# An antibody Fv against a Microbacteriaceae metallopeptidase family protein

The starting design was an antibody Fv, modelled against a strand and the neighbouring helices of a metallopeptidase family protein from Microbacteriaceae. Every structure and every effect on binding described here was computed, not measured.

Target sequence: MNTRRDLFEATVRASADYLVDLWPHELASLTIDVLPMPDQPEQVEGVARWRVVPSRMRVVLFRIPIERMSRLHRDDDWHRRLMVESCVFRAVGELIGKDPWELAPDRFRHG

Starting design: VH: EVQLVESGGGLIQPGGSLRLSCVVSGFLVSLHGISWIRQAPGKGLEWVSVIVLSGKTNYADSVKGRFTISRDSSQNTLYLQMNSLRAEDTAVYYCARGQNEFDAWGQGTLVTVSS VL: DIQMTQSPSPLSASVGDRVTITCQASQDISNKLNWYQQKPGKAPKLLIHDATSLQAGVPSRFSGSGSGTDFTFTISSLQPEDIATYYCQQSKTLPLTFGGGTKVEIK

Predicted complex (target, then binder):
């Protein structure tokens, strides 16, 4: 595991495993895509970091926008992992209609 | 883009074993449901097995106890271990992304079980 | 297991004809039905999911309708490139099952 892409993907899988362990019935059909960028060039201010497709139980993460977010903060492995994990949690929360506090209470104690 | 490439098919005698591989690109094998679907020569499609994101598996009754689906995240590869092969297992085996609908397919690999 | 019965099979039609294929499930599957096109020597291609939802890039001449046990797939104006076998597939209950297929040919 020697690339930023490998670290990104490993973090996505670990985050997904964590959530599926907490919500096995709600996330039984969860699927996650990782794409470099959105297909649509512009929907709102800024570039979307993820998209959800509730009818398919699908989350689409956009790797490059998410990685740009970590560069605006501290750009080390720990902060990169936190940013990726946060995006996974927020995207899955949006998918199933749960607040971050409901979804991962140990990770979002103060909201 | 999304690509699935099956391999490992061939001619085998009844009672033999084969392992099929499906190397995927454009998505992560461990973050999707992925299925094996087969088609006997000149016949229709038959769902064989699925592995979903959580690692849970399901099988068609005709293959339960003989076939095992698995994946290797580090190689982005799906497998189907086929044991105790029978003549009725003769088919083209497709790897397909999905667990409910199959939105990407490989080209298929032919398994022939014949004396 | 849910049996899926397709008709007609085979089907011959002229270019420009409206083509209709039906699929009947042995029990209620709600809207959990998909349609695939398979051209000779090729893997199947998903055209429609959940009875009516057209996949991206699929021409608008293809459509699906129905719910419960009776489903219809329609090509509004048959084109030469639509020569293929079409399959329905239910996704309500494991094991997932396909219809027997409908081979569409040009007269």
């Amino acid at each position: 595991m020697n690339t930023r892409r490998d670290l990104f993907e490993a973090t996505v899988r670990a985050s997904a495993d964590y959530l599926v362990d907490l919500w096995p019935h709600e996330l039984a059909s969860l699927t996650i895509d990782v794409l470099p960028m959105p297909d649509q060039p512009e929907q709102v201010e800024g570039v979307a970091r993820w998209r959800v497709v509730p009818s398919r139980m699908r989350v689409v993460l956009f790797r490059i926008p998410i990685e740009r977010m970590s560069r605006l903060h501290r750009d080390d492995d720990w902060h990169r992992r936190l940013m990726v994990e946060s995006c996974v949690f927020r995207a899955v929360g949006e998918l199933i209609g749960k607040d971050p506090w409901e979804l991962a209470p140990d990770r979002f104690r103060h909201g | 883009e999304v690509q699935l490439v099956e391999s490992g098919g061939g001619l085998i005698q009844p009672g033999g074993s084969l392992r099929l591989s499906c190397v995927v690109s454009g998505f992560l094998v461990s973050l999707h449901g992925i299925s094996w679907i087969r088609q006997a020569p000149g016949k229709g499609l038959e769902w064989v097995s699925v592995i979903v994101l959580s690692g849970k598996t399901n099988y068609a009754d005709s293959v339960k106890g003989r076939f095992t689906i698995s994946r290797d995240s580090s190689q982005n590869t799906l497998y189907l271990q086929m044991n105790s092969l029978r003549a009725e297992d003769t088919a083209v085996y497709y790897c397909a992304r999905g667990q409910n609908e199959f939105d990407a397919w490989g080209q298929g690999t032919l398994v022939t079980v014949s004396s | 297991d849910i049996q899926m019965t397709q008709s007609p099979s085979p089907l011959s039609a002229s270019v420009g004809d409206r083509v209709t294929i039906t699929c009947q499930a042995s029990q209620d599957i709600s809207n959990k039905l998909n349609w695939y096109q398979q051209k000779p020597g090729k893997a199947p291609k998903l055209l429609i999911h959940d009875a009516t939802s057209l996949q991206a890039g699929v021409p608008s001449r293809f459509s699906g309708s129905g719910s419960g046990t009776d489903f219809t797939f329609t090509i509004s104006s048959l084109q030469p490139e639509d020569i293929a076998t079409y399959y329905c597939q239910q996704s309500k209950t494991l094991p997932l099952t396909f219809g027997g297929g409908t081979k569409v040919e040009i007269k």

Residues are numbered sequentially along each chain, not by an antibody scheme. In CDR-H1, VH Leu31 paired its backbone with that of target Ile32 and rested against target Val12, Arg13 and Ile32. VH Leu28 and Leu53 added packing, while VH His32 and Arg97 engaged target Asp33. Target Arg56 met both chains, forming salt bridges with VH Glu101 and VL Asp50.

## CDR-H3 and its base

The first step changed VH Glu101 to Asp, and the variant ranked better. Both residues formed a salt bridge with target Arg56, so the contacts alone did not explain the gain. Aspartate is one methylene shorter and may have given up less flexibility in holding the arginine. This variant became the incumbent, the best design so far and the basis for further mutation.

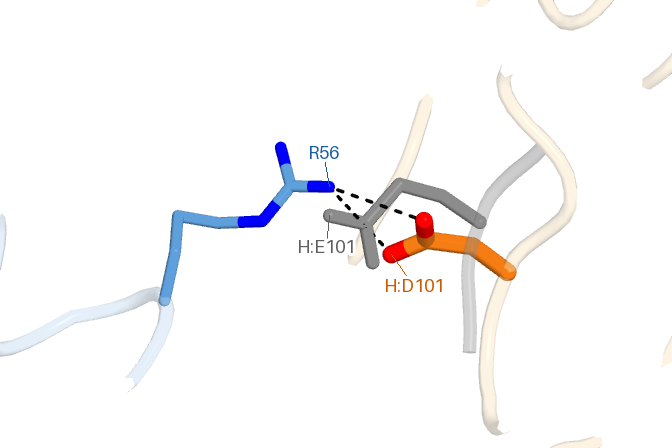
VH Glu101 to Asp beside target Arg56, with the old side chain in gray, the new one in orange and the target in blue. Each close-up shows one of several predicted models, with close polar atoms joined by dashes; the discussion ignores those that don't recur across predictions.

Mutating VH Asp103 to Leu was strongly disfavored by the calculation. The aspartate had no stable contact with the target at this stage, yet the variant could not be placed on the target reliably. An acid at the base of CDR-H3 often helps to shape the loop, a role that leucine may have been unable to fill.

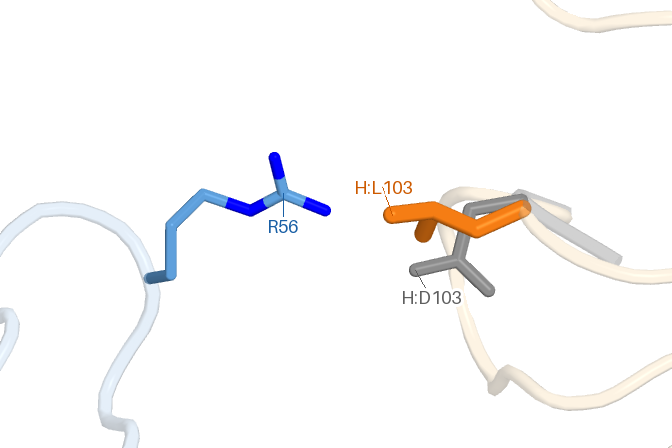
VH Asp103 to Leu near target Arg56, with the variant laid onto the earlier design's pose.

With VH Asn100 changed to Leu, the design ranked far worse than the incumbent. The asparagine had only grazed target Ser29, and with leucine the binding pose became uncertain. So slight a contact hardly accounted for the loss, which suggested that the small polar side chain supported the loop's conformation. Neither leucine mutation was kept.

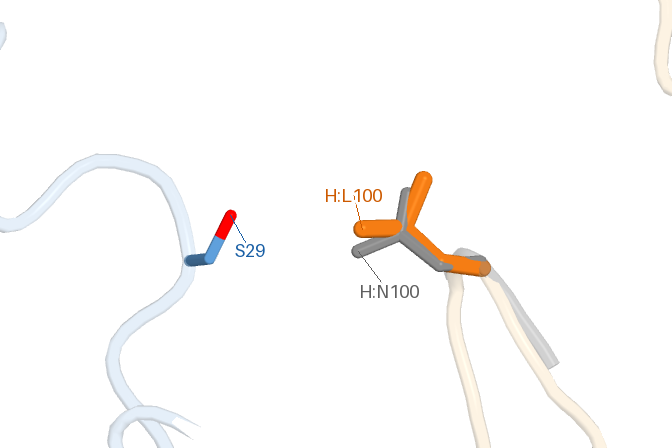
VH Asn100 to Leu, shown with target Ser29.

## CDR-H2 and CDR-H1 along the target strand

Changing VH Leu53 to Met underperformed in silico by a wide margin. Leucine had nestled against target Leu30 and Ile32, whereas methionine kept Leu30 but exchanged Ile32 for Ala16 on the helix. VH Arg97 also came close to the like charge of target Arg58. The longer, more flexible side chain probably fitted the strand less well, and the incumbent stayed.

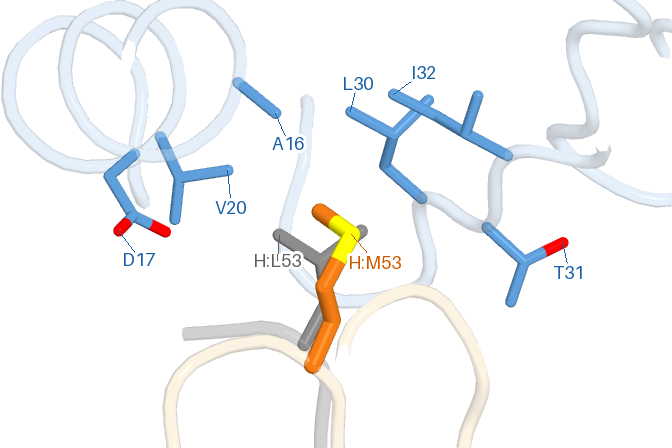
VH Leu53 to Met among target residues including Ala16, Leu30 and Ile32.

The next step, VH His32 to Leu, was expected to reduce affinity. Histidine had hydrogen-bonded to target Asp33 and to the backbone of target Ile32, while leucine merely leaned on target Thr31. A hydrocarbon side chain cannot satisfy such polar groups, which likely explained the cost. Histidine was retained.

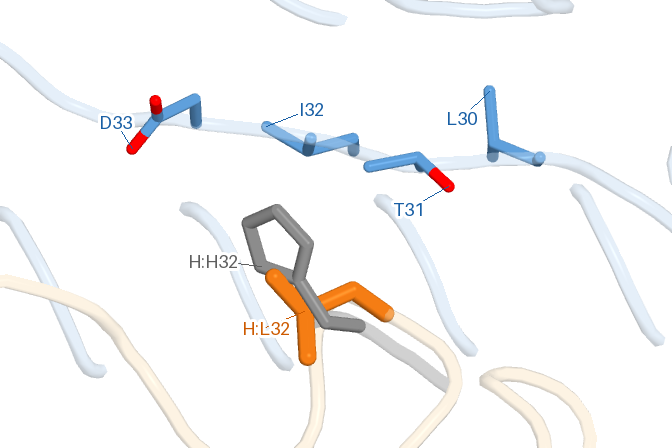
VH His32 to Leu alongside target Leu30, Thr31, Ile32 and Asp33.

Mutating VH Leu53 to Ile ranked worse and was not carried forward. Isoleucine held on to target Leu30 but lost Ile32, and VH Leu31 parted from target Val12. A new hydrogen bond from VH Ser30 to target Arg13 and packing between VH His32 and target Thr31 did not compensate. Both replacements at VH position 53 were hydrophobic and both lost target Ile32, so leucine's particular shape appeared to matter.

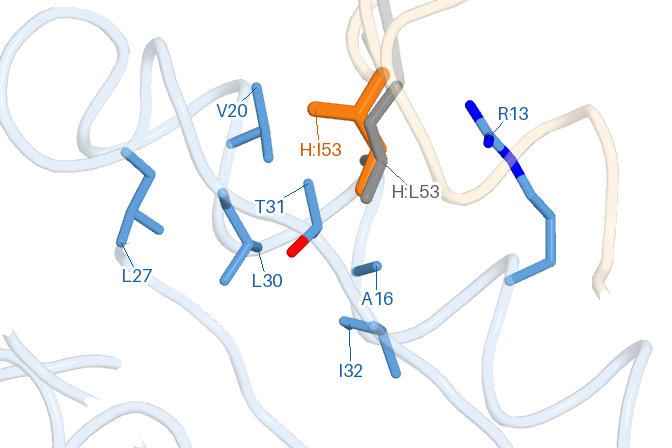
VH Leu53 to Ile among target residues including Arg13, Leu30, Thr31 and Ile32.

## CDR-L2 and target Arg56

The calculation favored changing VL Gln55 to Glu. Glutamine had scarcely reached target Arg56, but glutamate, almost the same size and negatively charged, formed a salt bridge with it. Elsewhere, VH Leu28 gained packing against target Val34, the VH Ser30 backbone hydrogen-bonded to target Arg13, and VH His32 settled against target Thr31. The charge pair was the simplest explanation, although these shifts may have contributed. The variant became the incumbent, carrying VH Asp101 and VL Glu55.

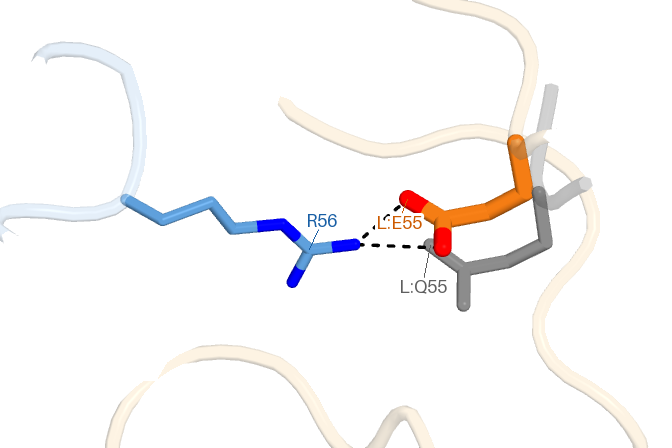
VL Gln55 to Glu, shown with target Arg56.

## The target loop and the adjoining strand

Changing VH Gln99 to Arg was expected to reduce affinity sharply. This CDR-H3 glutamine had hydrogen-bonded to the backbone of target Ala28 and lain against Ser29. Arginine lost the bond and only brushed the serine. The uncharged stretch of loop offered no acidic partner, and the longer side chain probably could not reproduce the amide's geometry. Glutamine stayed.

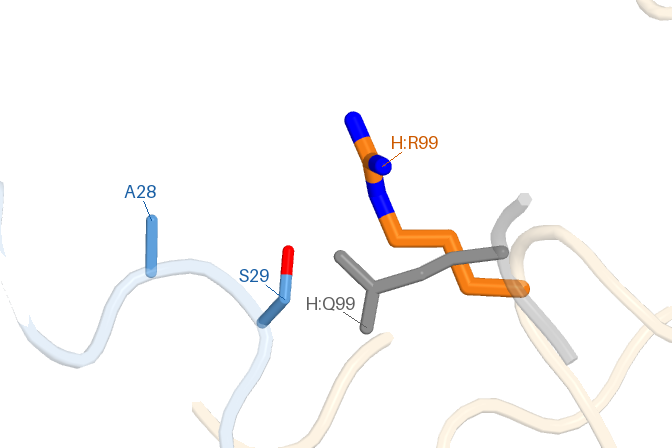
VH Gln99 to Arg beside target Ala28 and Ser29.

Trimming VH His32 to Ala underperformed the incumbent in silico. The hydrogen bonds to target Asp33 and the Ile32 backbone disappeared, and the packing against target Thr31 dwindled to a faint touch. Since both a large and a small nonpolar replacement had ranked worse, histidine's hydrogen bonds seemed to be its main contribution. The mutation was discarded.

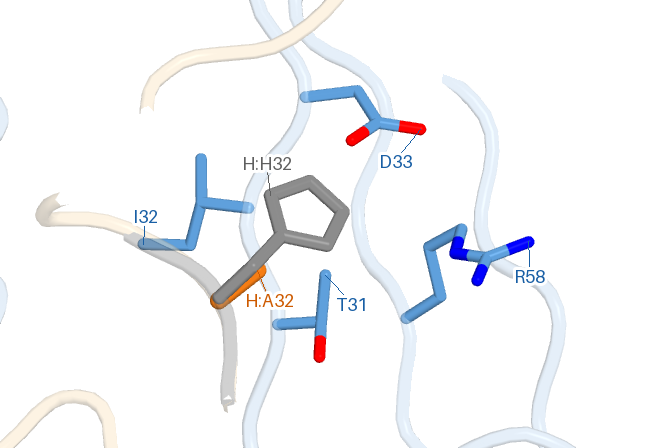
VH His32 to Ala, shown with target Thr31, Ile32, Asp33 and Arg58.

## The base of CDR-H3 and the target's basic patch

The variant that changed VH Asp103 to Glu outperformed the incumbent in silico and replaced it. By this stage the aspartate, earlier without a stable partner, formed salt bridges with target Arg56 and Arg58. Glutamate preserved these, and VH His32 gained packing against target Arg58. The extra methylene may have let the acid reach the arginines more comfortably. Shortening an acid had helped at VH position 101 and lengthening one helped here, so the preferred length evidently depended on the position.

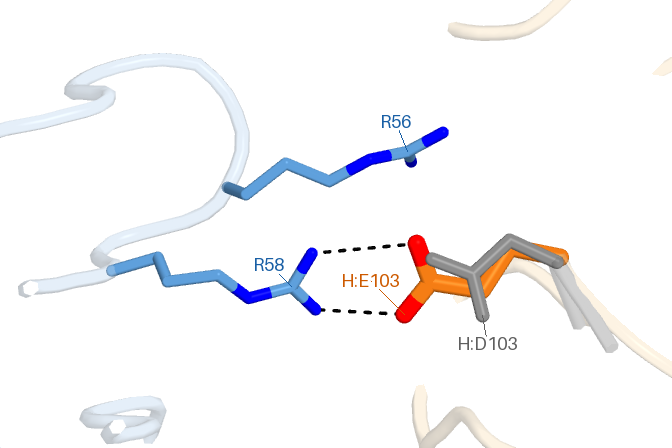
VH Asp103 to Glu beside target Arg56 and Arg58.

## Small residues in CDR-H1

Mutating VH Gly33 to Arg ranked far worse. Glycine had made only glancing contact with target Thr31, and arginine did no more than skim Ser29 and Thr31. Meanwhile, the incumbent's packing of VH Leu53 against target Arg13 was lost, as was the hydrogen bond from VH Gln99 to the target Ala28 backbone. The added bulk apparently disturbed the neighbouring loops, and glycine was kept.

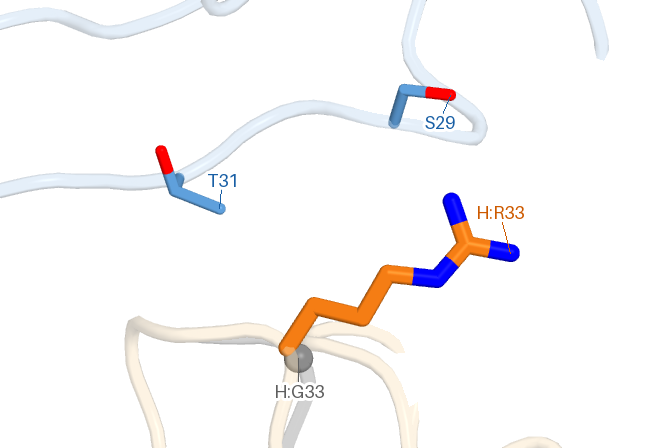
VH Gly33 to Arg near target Ser29 and Thr31.

Changing VH Ser30 to Thr left the ranking essentially unchanged, and the incumbent stood. Either residue hydrogen-bonded to target Arg13 through its own backbone, so the added methyl group presumably had little to influence.

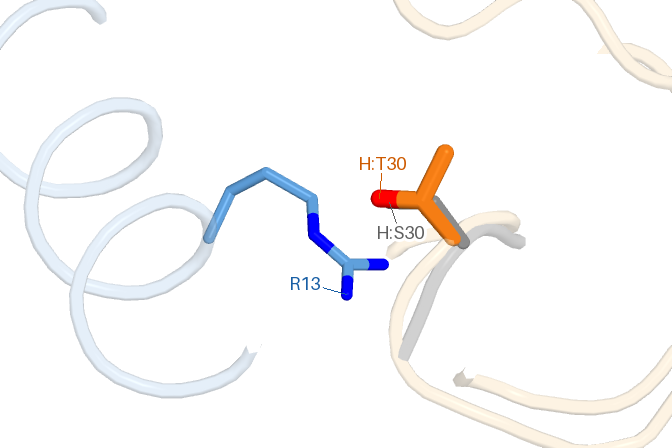
VH Ser30 to Thr, shown with target Arg13.

Changing VH Ser30 to Gly was about neutral in the calculation. The backbone bond to target Arg13 survived even without a side chain, supporting the inference that the main chain did the work here. Serine remained.

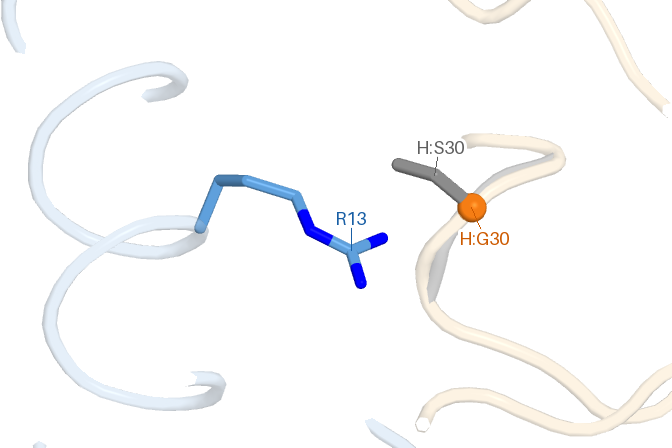
VH Ser30 to Gly, shown with target Arg13.

## The VL framework

The step from VL His49 to Gln ranked about level with the incumbent. Histidine had rested against target Arg56, whereas glutamine hydrogen-bonded to that arginine and to the backbone of target Ser55. Interface hydrogen bonds replace bonds to water, so their net value may have been no greater than that of the lost packing. The mutation was not adopted.

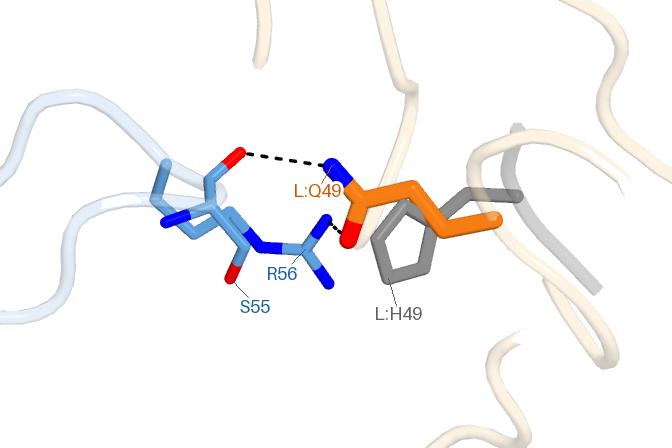
VL His49 to Gln beside target Ser55 and Arg56.

## Around target Asp33 and Val34

Changing VH Leu28 to Pro was heavily disfavored by the calculation. Leucine had lain against target Glu9 and Val34, spanning helix and strand, while proline made only marginal contact with target Ile32, Asp33 and Val34. Its short ring probably could not fill the same space, and its restricted backbone may also have strained CDR-H1. Leucine stayed.

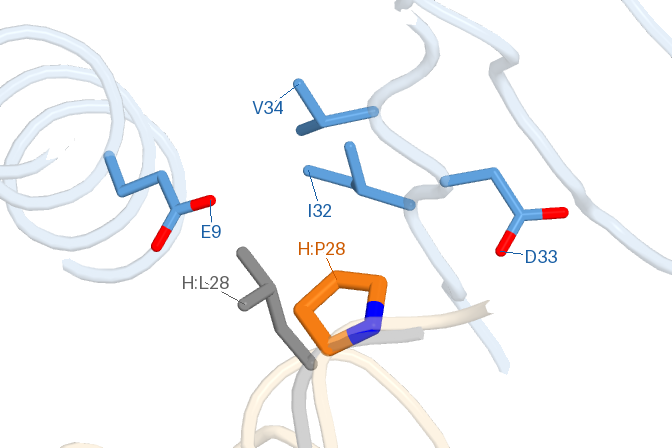
VH Leu28 to Pro, shown with target Glu9, Ile32, Asp33 and Val34.

Mutating VH Arg97 to His ranked worse and was rejected. Arginine had formed a salt bridge with target Asp33 despite lying near the positive charge of target Arg58. Histidine eased that like-charge encounter, only grazing Arg58, but forfeited the bridge. VH Leu53 also lost its packing against target Arg13, and VH Gln99 its bond to target Ala28. New packing of VH His32 against target Ile32 and a hydrogen bond from VL His49 to target Arg56 did not make up the difference. The salt bridge appeared to be worth the nearby repulsion.

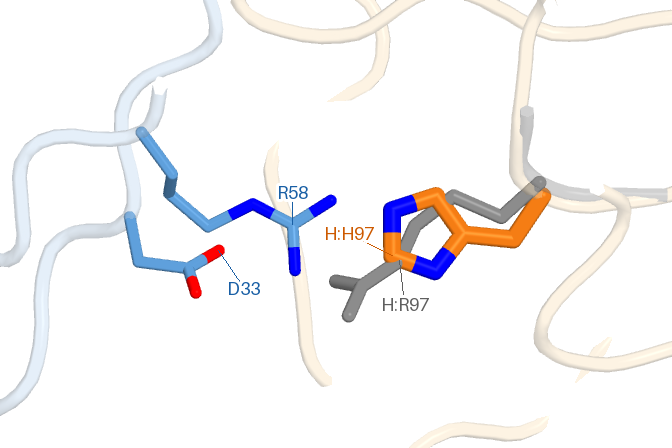
VH Arg97 to His near target Asp33 and Arg58.

## The whole interface

The best design combined VH Glu101 to Asp, VH Asp103 to Glu and VL Gln55 to Glu. It ranked far better than the starting design, and its interface was predicted with confidence.

Final design: VH: EVQLVESGGGLIQPGGSLRLSCVVSGFLVSLHGISWIRQAPGKGLEWVSVIVLSGKTNYADSVKGRFTISRDSSQNTLYLQMNSLRAEDTAVYYCARGQNDFEAWGQGTLVTVSS VL: DIQMTQSPSPLSASVGDRVTITCQASQDISNKLNWYQQKPGKAPKLLIHDATSLEAGVPSRFSGSGSGTDFTFTISSLQPEDIATYYCQQSKTLPLTFGGGTKVEIK

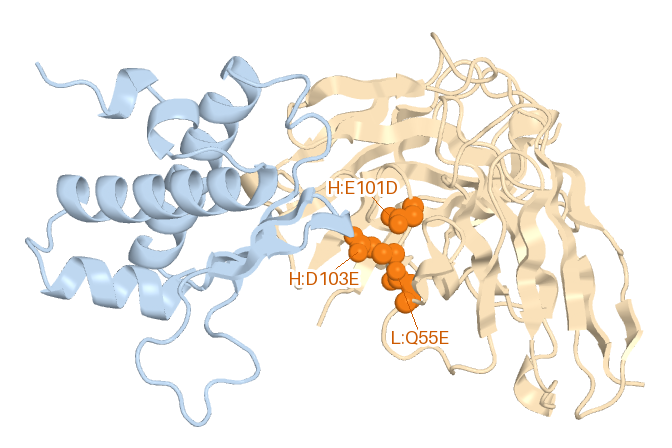
The whole final complex, with the target in pale blue, the binder in pale orange and the side chains that differ from the start as orange spheres.

The predictions favored acids facing the target's basic patch: aspartate at VH 101 and glutamate at VL 55 for Arg56, and glutamate at VH 103 for Arg56 and Arg58. Along the target strand and loop, they favored specific polar partners, with VH His32 and Arg97 engaging target Asp33 and VH Gln99 the target Ala28 backbone. Leucines at VH 28 and 53 supplied packing, as did the untested VH Leu31, which also paired with the strand's backbone.

VH 30 tolerated threonine or glycine, and VL 49 tolerated glutamine. The calculations argued against nonpolar replacements at VH 32, 100 and 103, arginine at VH 33 or 99, histidine at VH 97, proline at VH 28, and even close hydrophobic relatives of leucine at VH 53.